# Side-chain changes in a minibinder against a bacterial MBL fold metallo-hydrolase

The target is a bacterial MBL fold metallo-hydrolase, or possibly one domain of it, and the binder has 72 residues. Each effect reported here comes from assessing a predicted interface, so structures and outcomes alike are computed, not measured.

Target: MEQGDVLTLAGREMFVLHTPGHTPDHFCLHDPEAGVFLAGDHVLPTITPHISGLSSSEDPLLSFFYSLDRVADLKDLRIALPAHGHPFADLKGRADAIKAHHYERLERIRRISREFGRPATVAEFSRRLFRPRSWGPMAESETYAHLEHLRHAGEAEAHRDRAGMLRYQVA

Starting design: SFSDDEVTTILIALAAADYFWERSGRASDAVADRMANNLFDYLKEEGVDDATIRKLRRQYRAFRRELRRQAQ

The binder's first helix lies across the target's strands, where binder Ile10, Leu14, Phe20 and Trp21 meet hydrophobic side chains. Its second helix follows the target loop around Ala83, and its third touches target Leu9. Binder Glu6 and Arg34 form salt bridges with target Arg78 and Asp41, respectively.

Each design is made from the best so far, called the reference, and compared with it. Changes carry forward only when a design becomes the reference.

## Design 1: Leu39Thr

Problem: What does Leu39Thr, in helix 2, do to the starting design?

Solution: The design is predicted to bind worse. Leucine grazes target Pro87, and the smaller threonine only grazes Leu81 and Pro87. The binder shifts and its Arg34 loses the salt bridge, which may explain the cost.

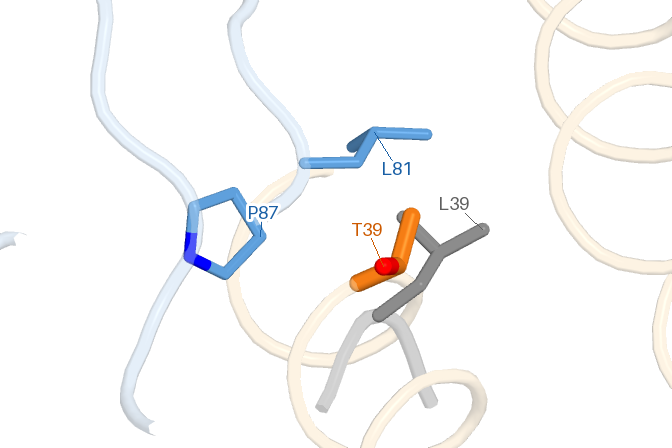
Leu39Thr beside target Leu81 and Pro87, with the old side chain gray, the new one orange and target residues blue. Each close-up shows one of several predicted models, with close polar atoms joined by dashes; the description keeps to bonds found in a majority of the models.

## Design 2: Ala13Met, Arg26Glu, Arg34Glu

Problem: How do Ala13Met in helix 1, Arg26Glu in the following loop and Arg34Glu in helix 2 fare together?

Solution: They are predicted to destabilize the complex. Met13 packs against target Met14, Asp31, Val36 and Leu38, far beyond alanine's light touch. Glu26 hydrogen-bonds to target Thr23 and Glu34 to His84. However, the bridge to target Asp41 disappears, as do binder Asn38's hydrogen bonds, perhaps outweighing those gains.

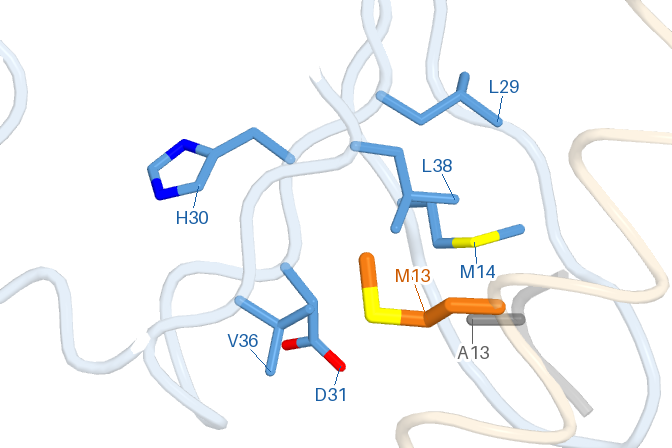
Ala13Met with target Met14, Leu29, Asp31, Val36 and Leu38.

## Design 3: Ala16Val

Problem: What comes of Ala16Val in helix 1?

Solution: Predicted binding is about the same, so the reference stays. Valine turns faint contact with target Leu9 and Met14 into real packing, but binder Trp21 leaves target Leu29, possibly offsetting it.

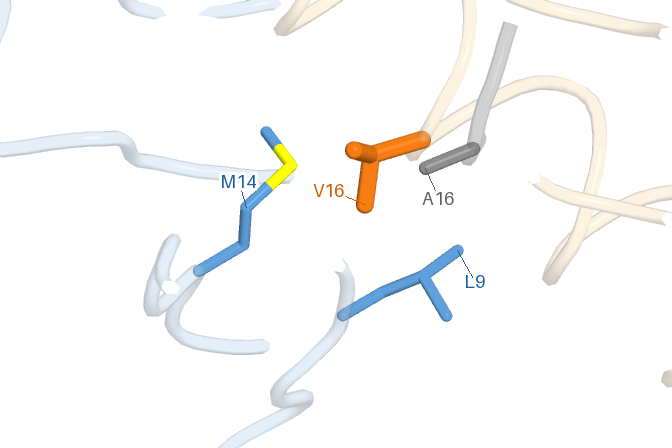
Ala16Val beside target Leu9 and Met14.

## Design 4: Ser1Asn

Problem: What is the effect of Ser1Asn at the N-terminus?

Solution: The predicted stability of the complex is essentially unchanged. Neither polar residue makes lasting contact with the target, and serine stays.

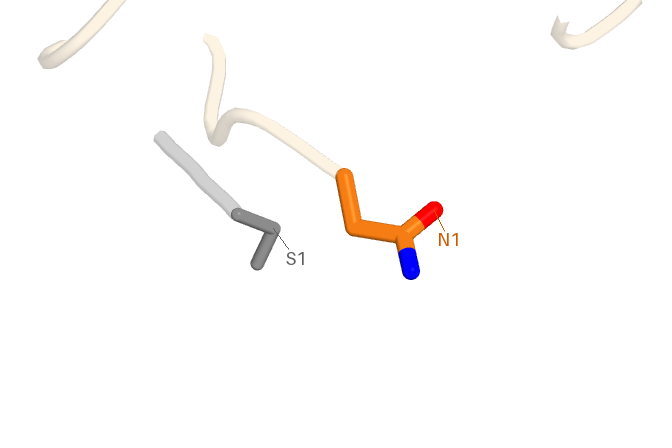
Ser1Asn, with no target residue close enough to draw.

## Design 5: Arg34Glu

Problem: What does Arg34Glu do alone?

Solution: It is predicted to destabilize the complex. Arginine pairs with target Asp41 and packs against Ala83, whereas glutamate only brushes Ala83 and His84, and the binder moves. Losing a positive partner for that aspartate is the likely cause.

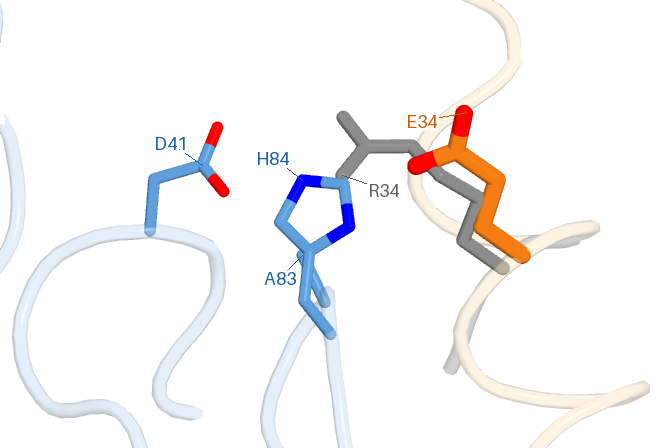
Arg34Glu with target Asp41, Ala83 and His84.

## Design 6: Arg26Asp, Arg34Glu, Asp41Glu

Problem: What if Arg26Asp in the loop joins Arg34Glu and Asp41Glu in helix 2?

Solution: This design is predicted to bind worse. Asp26 gives up arginine's packing against target Asp25 and Phe27, and Glu34 exchanges its salt bridge for a hydrogen bond to target His84. Binder position 41 stays clear of the target. The binder shifts, plausibly because its new acids suit this acidic patch poorly.

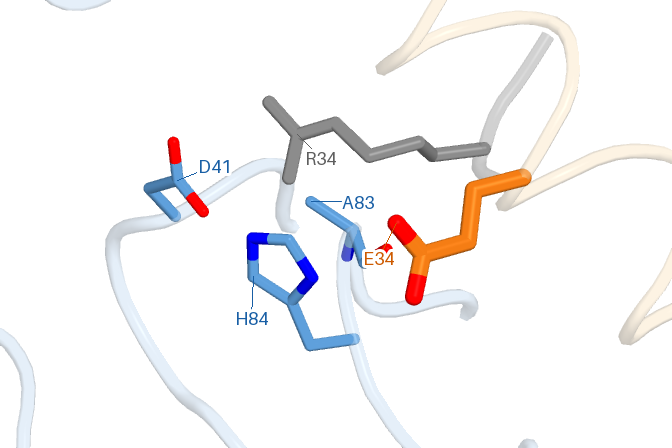
Arg34Glu near target Asp41, Ala83 and His84.

## Design 7: Phe2His, Glu6Gly, Glu45Trp

Problem: How do Phe2His near the N-terminus, Glu6Gly in helix 1 and Glu45Trp in helix 2 affect the complex?

Solution: They are predicted to destabilize it, and no reliable binding arrangement emerges. In the reference, Phe2 packs against target Ile79, Glu6 pairs with Arg78, and Glu45 has no steady partner. Glycine cannot form a salt bridge and tends to loosen helices, but the individual effects are unknown.

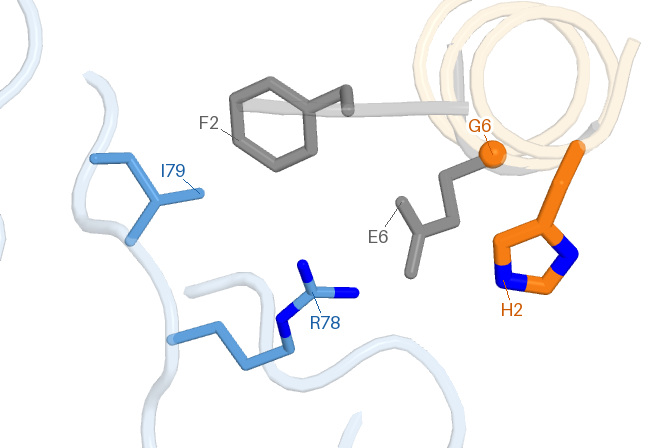
Phe2His and Glu6Gly laid onto the earlier design's pose, with target Arg78 and Ile79.

## Design 8: Ala16Met, Met35Trp, Tyr42His

Problem: What follows from Ala16Met in helix 1 with Met35Trp and Tyr42His in helix 2?

Solution: The binder is predicted to bind worse. Met16 packs more widely than alanine, reaching target Leu7 and Thr8. However, Trp35 loses target Leu81 and Pro82, His42 loses His86, and the binder shifts. A rigid indole may fit where methionine sat only by displacing the helix.

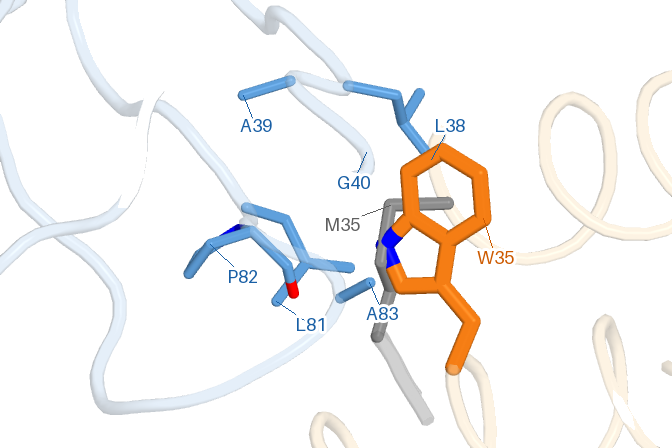
Met35Trp with target Leu38, Gly40, Leu81, Pro82 and Ala83.

## Design 9: Ala13Met, Ala16Val, Asp29Gln

Problem: How do Ala13Met and Ala16Val in helix 1 fare with Asp29Gln in helix 2?

Solution: The design is predicted to bind better and becomes the reference. Met13 spreads over target Met14, Leu29, His30, Asp31, Val36 and Leu38, while Val16 packs against Leu9, Met14 and Leu29. Binder position 29 has no steady contact before or after. Fuller coverage of the hydrophobic strands probably helps, though no change can take sole credit.

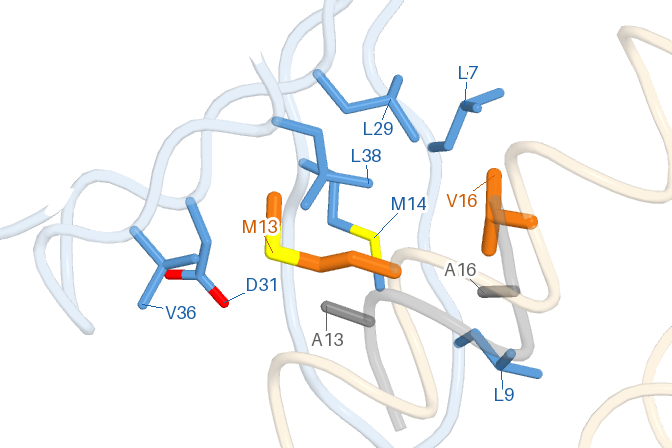
Ala13Met and Ala16Val with target Leu9, Met14, Leu29, Val36 and Leu38.

## Design 10: Met13Leu, Arg34Ile, Leu39Arg

Problem: What happens with Met13Leu in helix 1 and Arg34Ile and Leu39Arg in helix 2?

Solution: The design is predicted to bind far worse, with no dependable placement on the target. The changes shorten Met13's reach, remove the partner of target Asp41 and put a charge near target Leu81. Any of these could contribute.

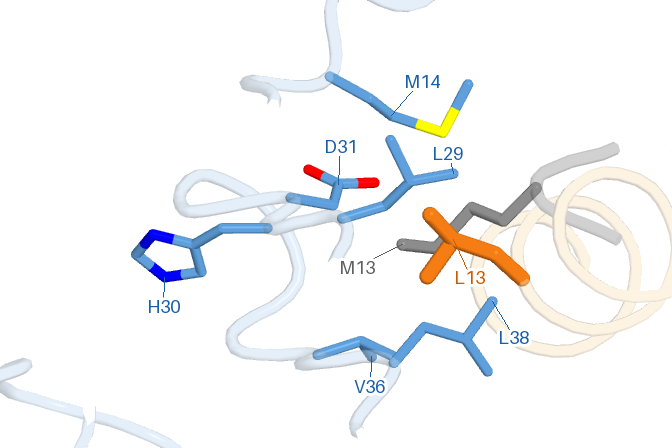
Met13Leu with target Met14, Leu29, Asp31, Val36 and Leu38.

## Design 11: Gly25Pro, Met35Ile, Leu39Ala

Problem: What do Gly25Pro in the loop and Met35Ile and Leu39Ala in helix 2 do?

Solution: Together they are predicted to destabilize the complex. Pro25, like glycine, just grazes target Asp25. Ile35 loses target Leu38, Leu81 and Pro82, and Ala39 loses its faint contact with Leu81. The shorter side chains seem to leave this hydrophobic patch underfilled.

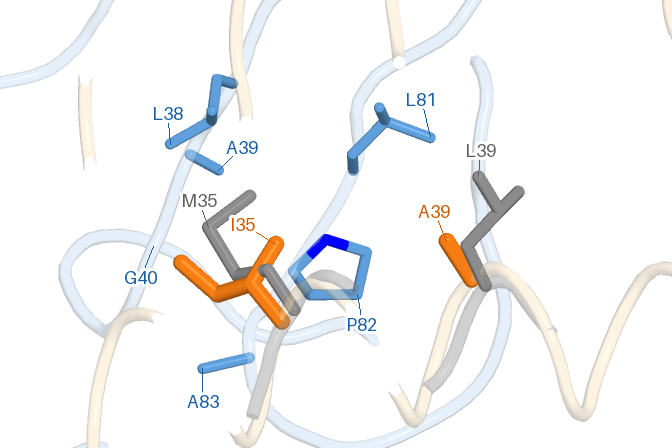
Met35Ile and Leu39Ala with target Leu38, Leu81, Pro82 and Ala83.

## Design 12: Met13Leu, Leu39Met, Leu67His

Problem: How does the binder respond to Met13Leu, Leu39Met and Leu67His, one in each helix?

Solution: It is predicted to bind far worse. Leu13 loses target Leu29, His30 and Leu38, and the more polar His67 moves from target Leu9 to Ala10. Met39 gains target Ile79 and Pro87, apparently too little to offset the thinner packing on the strands.

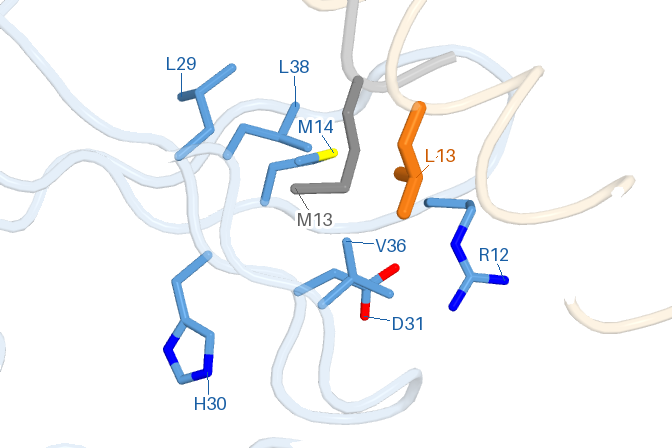
Met13Leu with target Arg12, Met14, Leu29, Val36 and Leu38.

## Design 13: Leu39Thr

Problem: What does Leu39Thr do in the current reference?

Solution: The design is predicted to bind far better and becomes the reference. Leucine grazes target Leu81, whereas threonine packs against Pro87. The binder resettles, bringing its Ser1 and Phe2 to target Arg78 and its Asp5 to Arg12. The same change is unfavorable in design 1, so its value appears to depend on the changes kept from design 9.

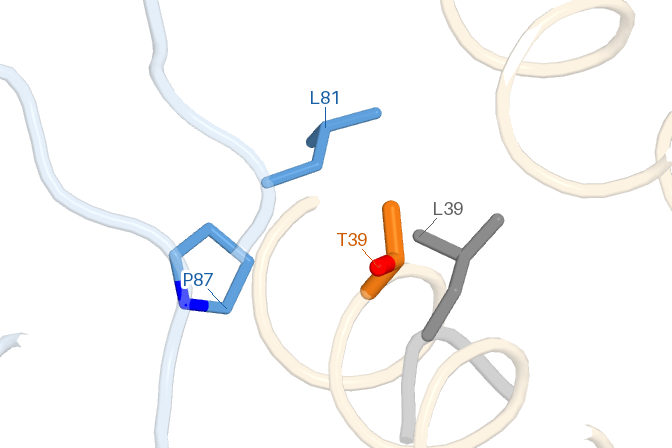
Leu39Thr with target Leu81 and Pro87.

## Design 14: Glu6Asp, Phe20Tyr, Arg26Ile

Problem: What results from Glu6Asp and Phe20Tyr in helix 1 with Arg26Ile in the loop?

Solution: They are predicted to destabilize the complex greatly. Asp6 keeps target Arg78 and also pairs with Arg12, which binder Asp5 loses. Tyr20 packs as phenylalanine does. Ile26 cannot keep arginine's hydrogen bond to target Thr23 or its bridges to Asp25 and Asp41, so a nonpolar residue at this polar site is a likely contributor.

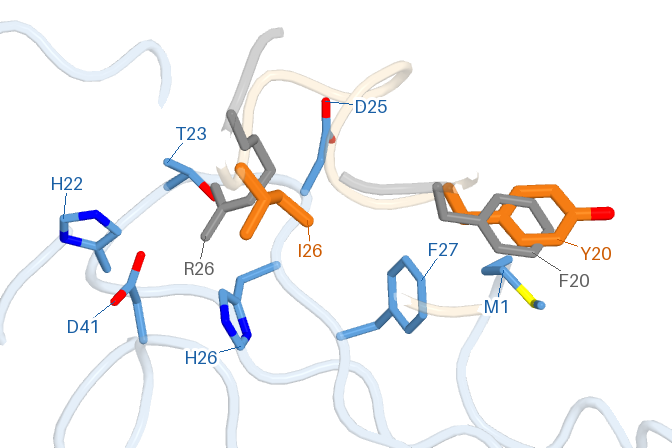
Arg26Ile and Phe20Tyr with target Met1, Thr23, Asp25, Phe27 and Asp41.

## Design 15: Phe2Met, Thr8Ile, Glu66Ser

Problem: How do Phe2Met near the N-terminus, Thr8Ile in helix 1 and Glu66Ser in helix 3 fare?

Solution: This design is predicted to bind far worse. Met2 loses the ring's packing against target Arg78 and Ile79, Ile8 pulls back from Arg12, and Ser66 loses a light touch on Leu9. Binder Ser1's hydrogen bond also goes, suggesting that the N-terminus comes loose.

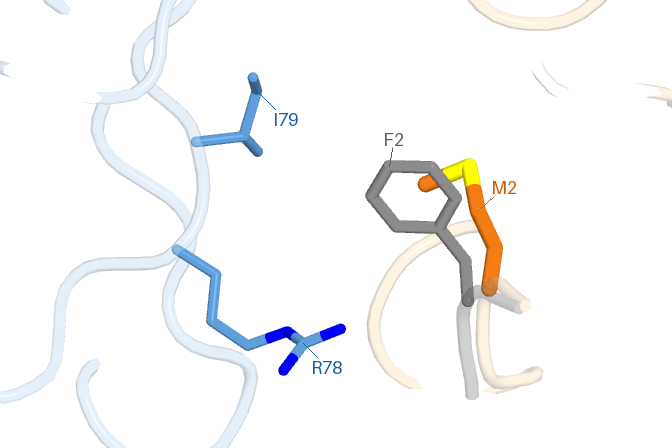
Phe2Met with target Arg78 and Ile79.

## Design 16: Thr9Ser, Trp21Tyr, Arg26Glu

Problem: What do Thr9Ser and Trp21Tyr in helix 1 do alongside Arg26Glu in the loop?

Solution: They are predicted to stabilize the complex, and this design becomes the reference. Ser9 keeps the hydrogen bond to target Asp31 but loses Arg12 and Met14. Tyr21 retains tryptophan's packing against target Leu38 and Gly40 and hydrogen-bonds to the Phe27 backbone. Glu26 gives up arginine's salt bridges but still bonds to target Thr23. Tyrosine's hydroxyl may help, though its effect is not isolated.

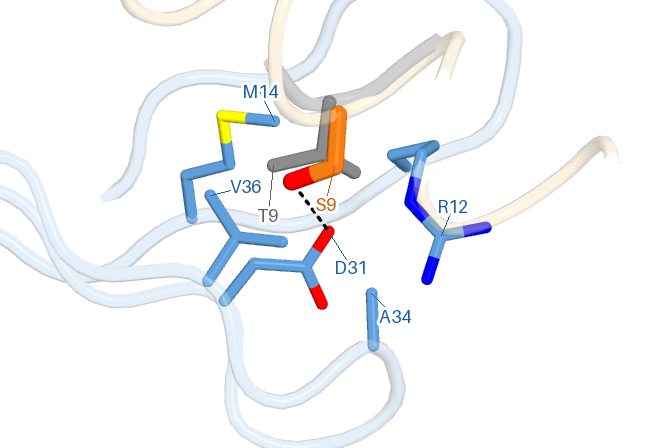
Thr9Ser with target Arg12, Met14, Asp31 and Val36.

## Design 17: Tyr21Lys

Problem: What does Tyr21Lys, in helix 1, do alone?

Solution: It is predicted to destabilize the complex. Lysine keeps neither the packing nor the hydrogen bond, and the binder shifts. The largely nonpolar site by target Phe27 and Leu38 seems to prefer a ring to a flexible, charged chain.

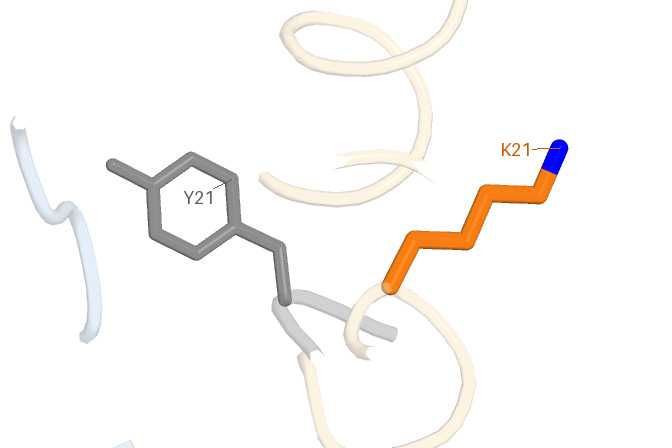
Tyr21Lys with the old binder laid onto the new pose and no target residue close enough to draw.

## Design 18: Ser1Glu, Glu6Asp, Asn38Glu

Problem: What comes of Ser1Glu at the N-terminus, Glu6Asp in helix 1 and Asn38Glu in helix 2?

Solution: The design is predicted to bind worse. Glu1 keeps the backbone hydrogen bond to target Arg78, and Asp6 keeps the salt bridge but packs less. Glu38, lacking asparagine's donor group, loses the hydrogen bond to the backbone of target Gly85. Binder Asp5 also loses target Arg12, and either loss could matter.

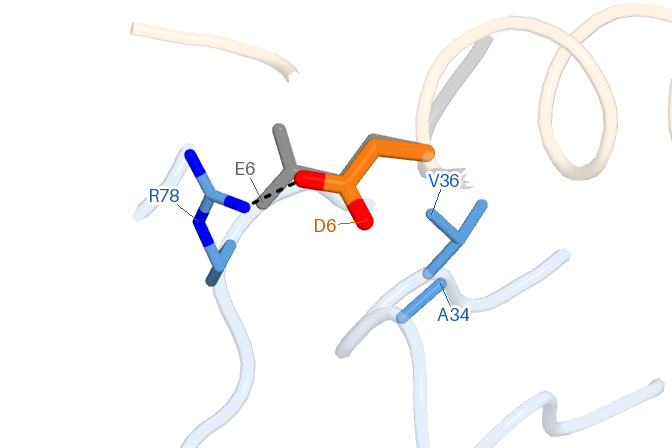
Glu6Asp with target Ala34, Val36 and Arg78.

## What this target wants

Design 16 is the best overall and is predicted to bind far better than the start. It carries Thr9Ser, Ala13Met, Ala16Val, Trp21Tyr, Arg26Glu, Asp29Gln and Leu39Thr.

Final design: SFSDDEVTSILIMLAVADYFYERSGEASQAVADRMANNTFDYLKEEGVDDATIRKLRRQYRAFRRELRRQAQ

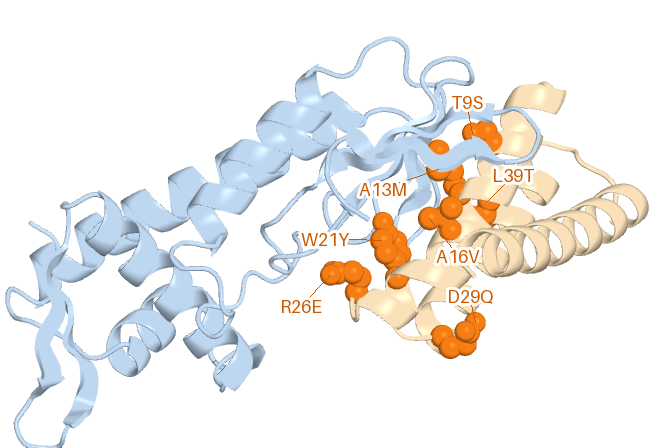
The final complex, with the target pale blue, the binder pale orange and side chains that differ from the start as orange spheres.

The predictions favor a hydrophobic helix 1 against the target's strands, with a long, flexible Met13, a compact Val16 and an aromatic Tyr21 that also hydrogen-bonds. On helix 2, they favor Met35 against target Pro82 and Ala83, Asn38 bonding to the target backbone, and Tyr42 against Pro87. Thr39 is favored only with the changes from design 9 in place.

At the edges, the favored binder has Phe2 and Glu6 at target Arg78, Asp5 at target Arg12, and hydrogen-bonding side chains at positions 9 and 26.

The predictions disfavor lysine at binder position 21 and, in the starting design, glutamate at 34. On weaker evidence from combined changes, they also disfavor leucine at 13, isoleucine at 26, tryptophan or isoleucine at 35, shortening Glu6 and replacing Phe2.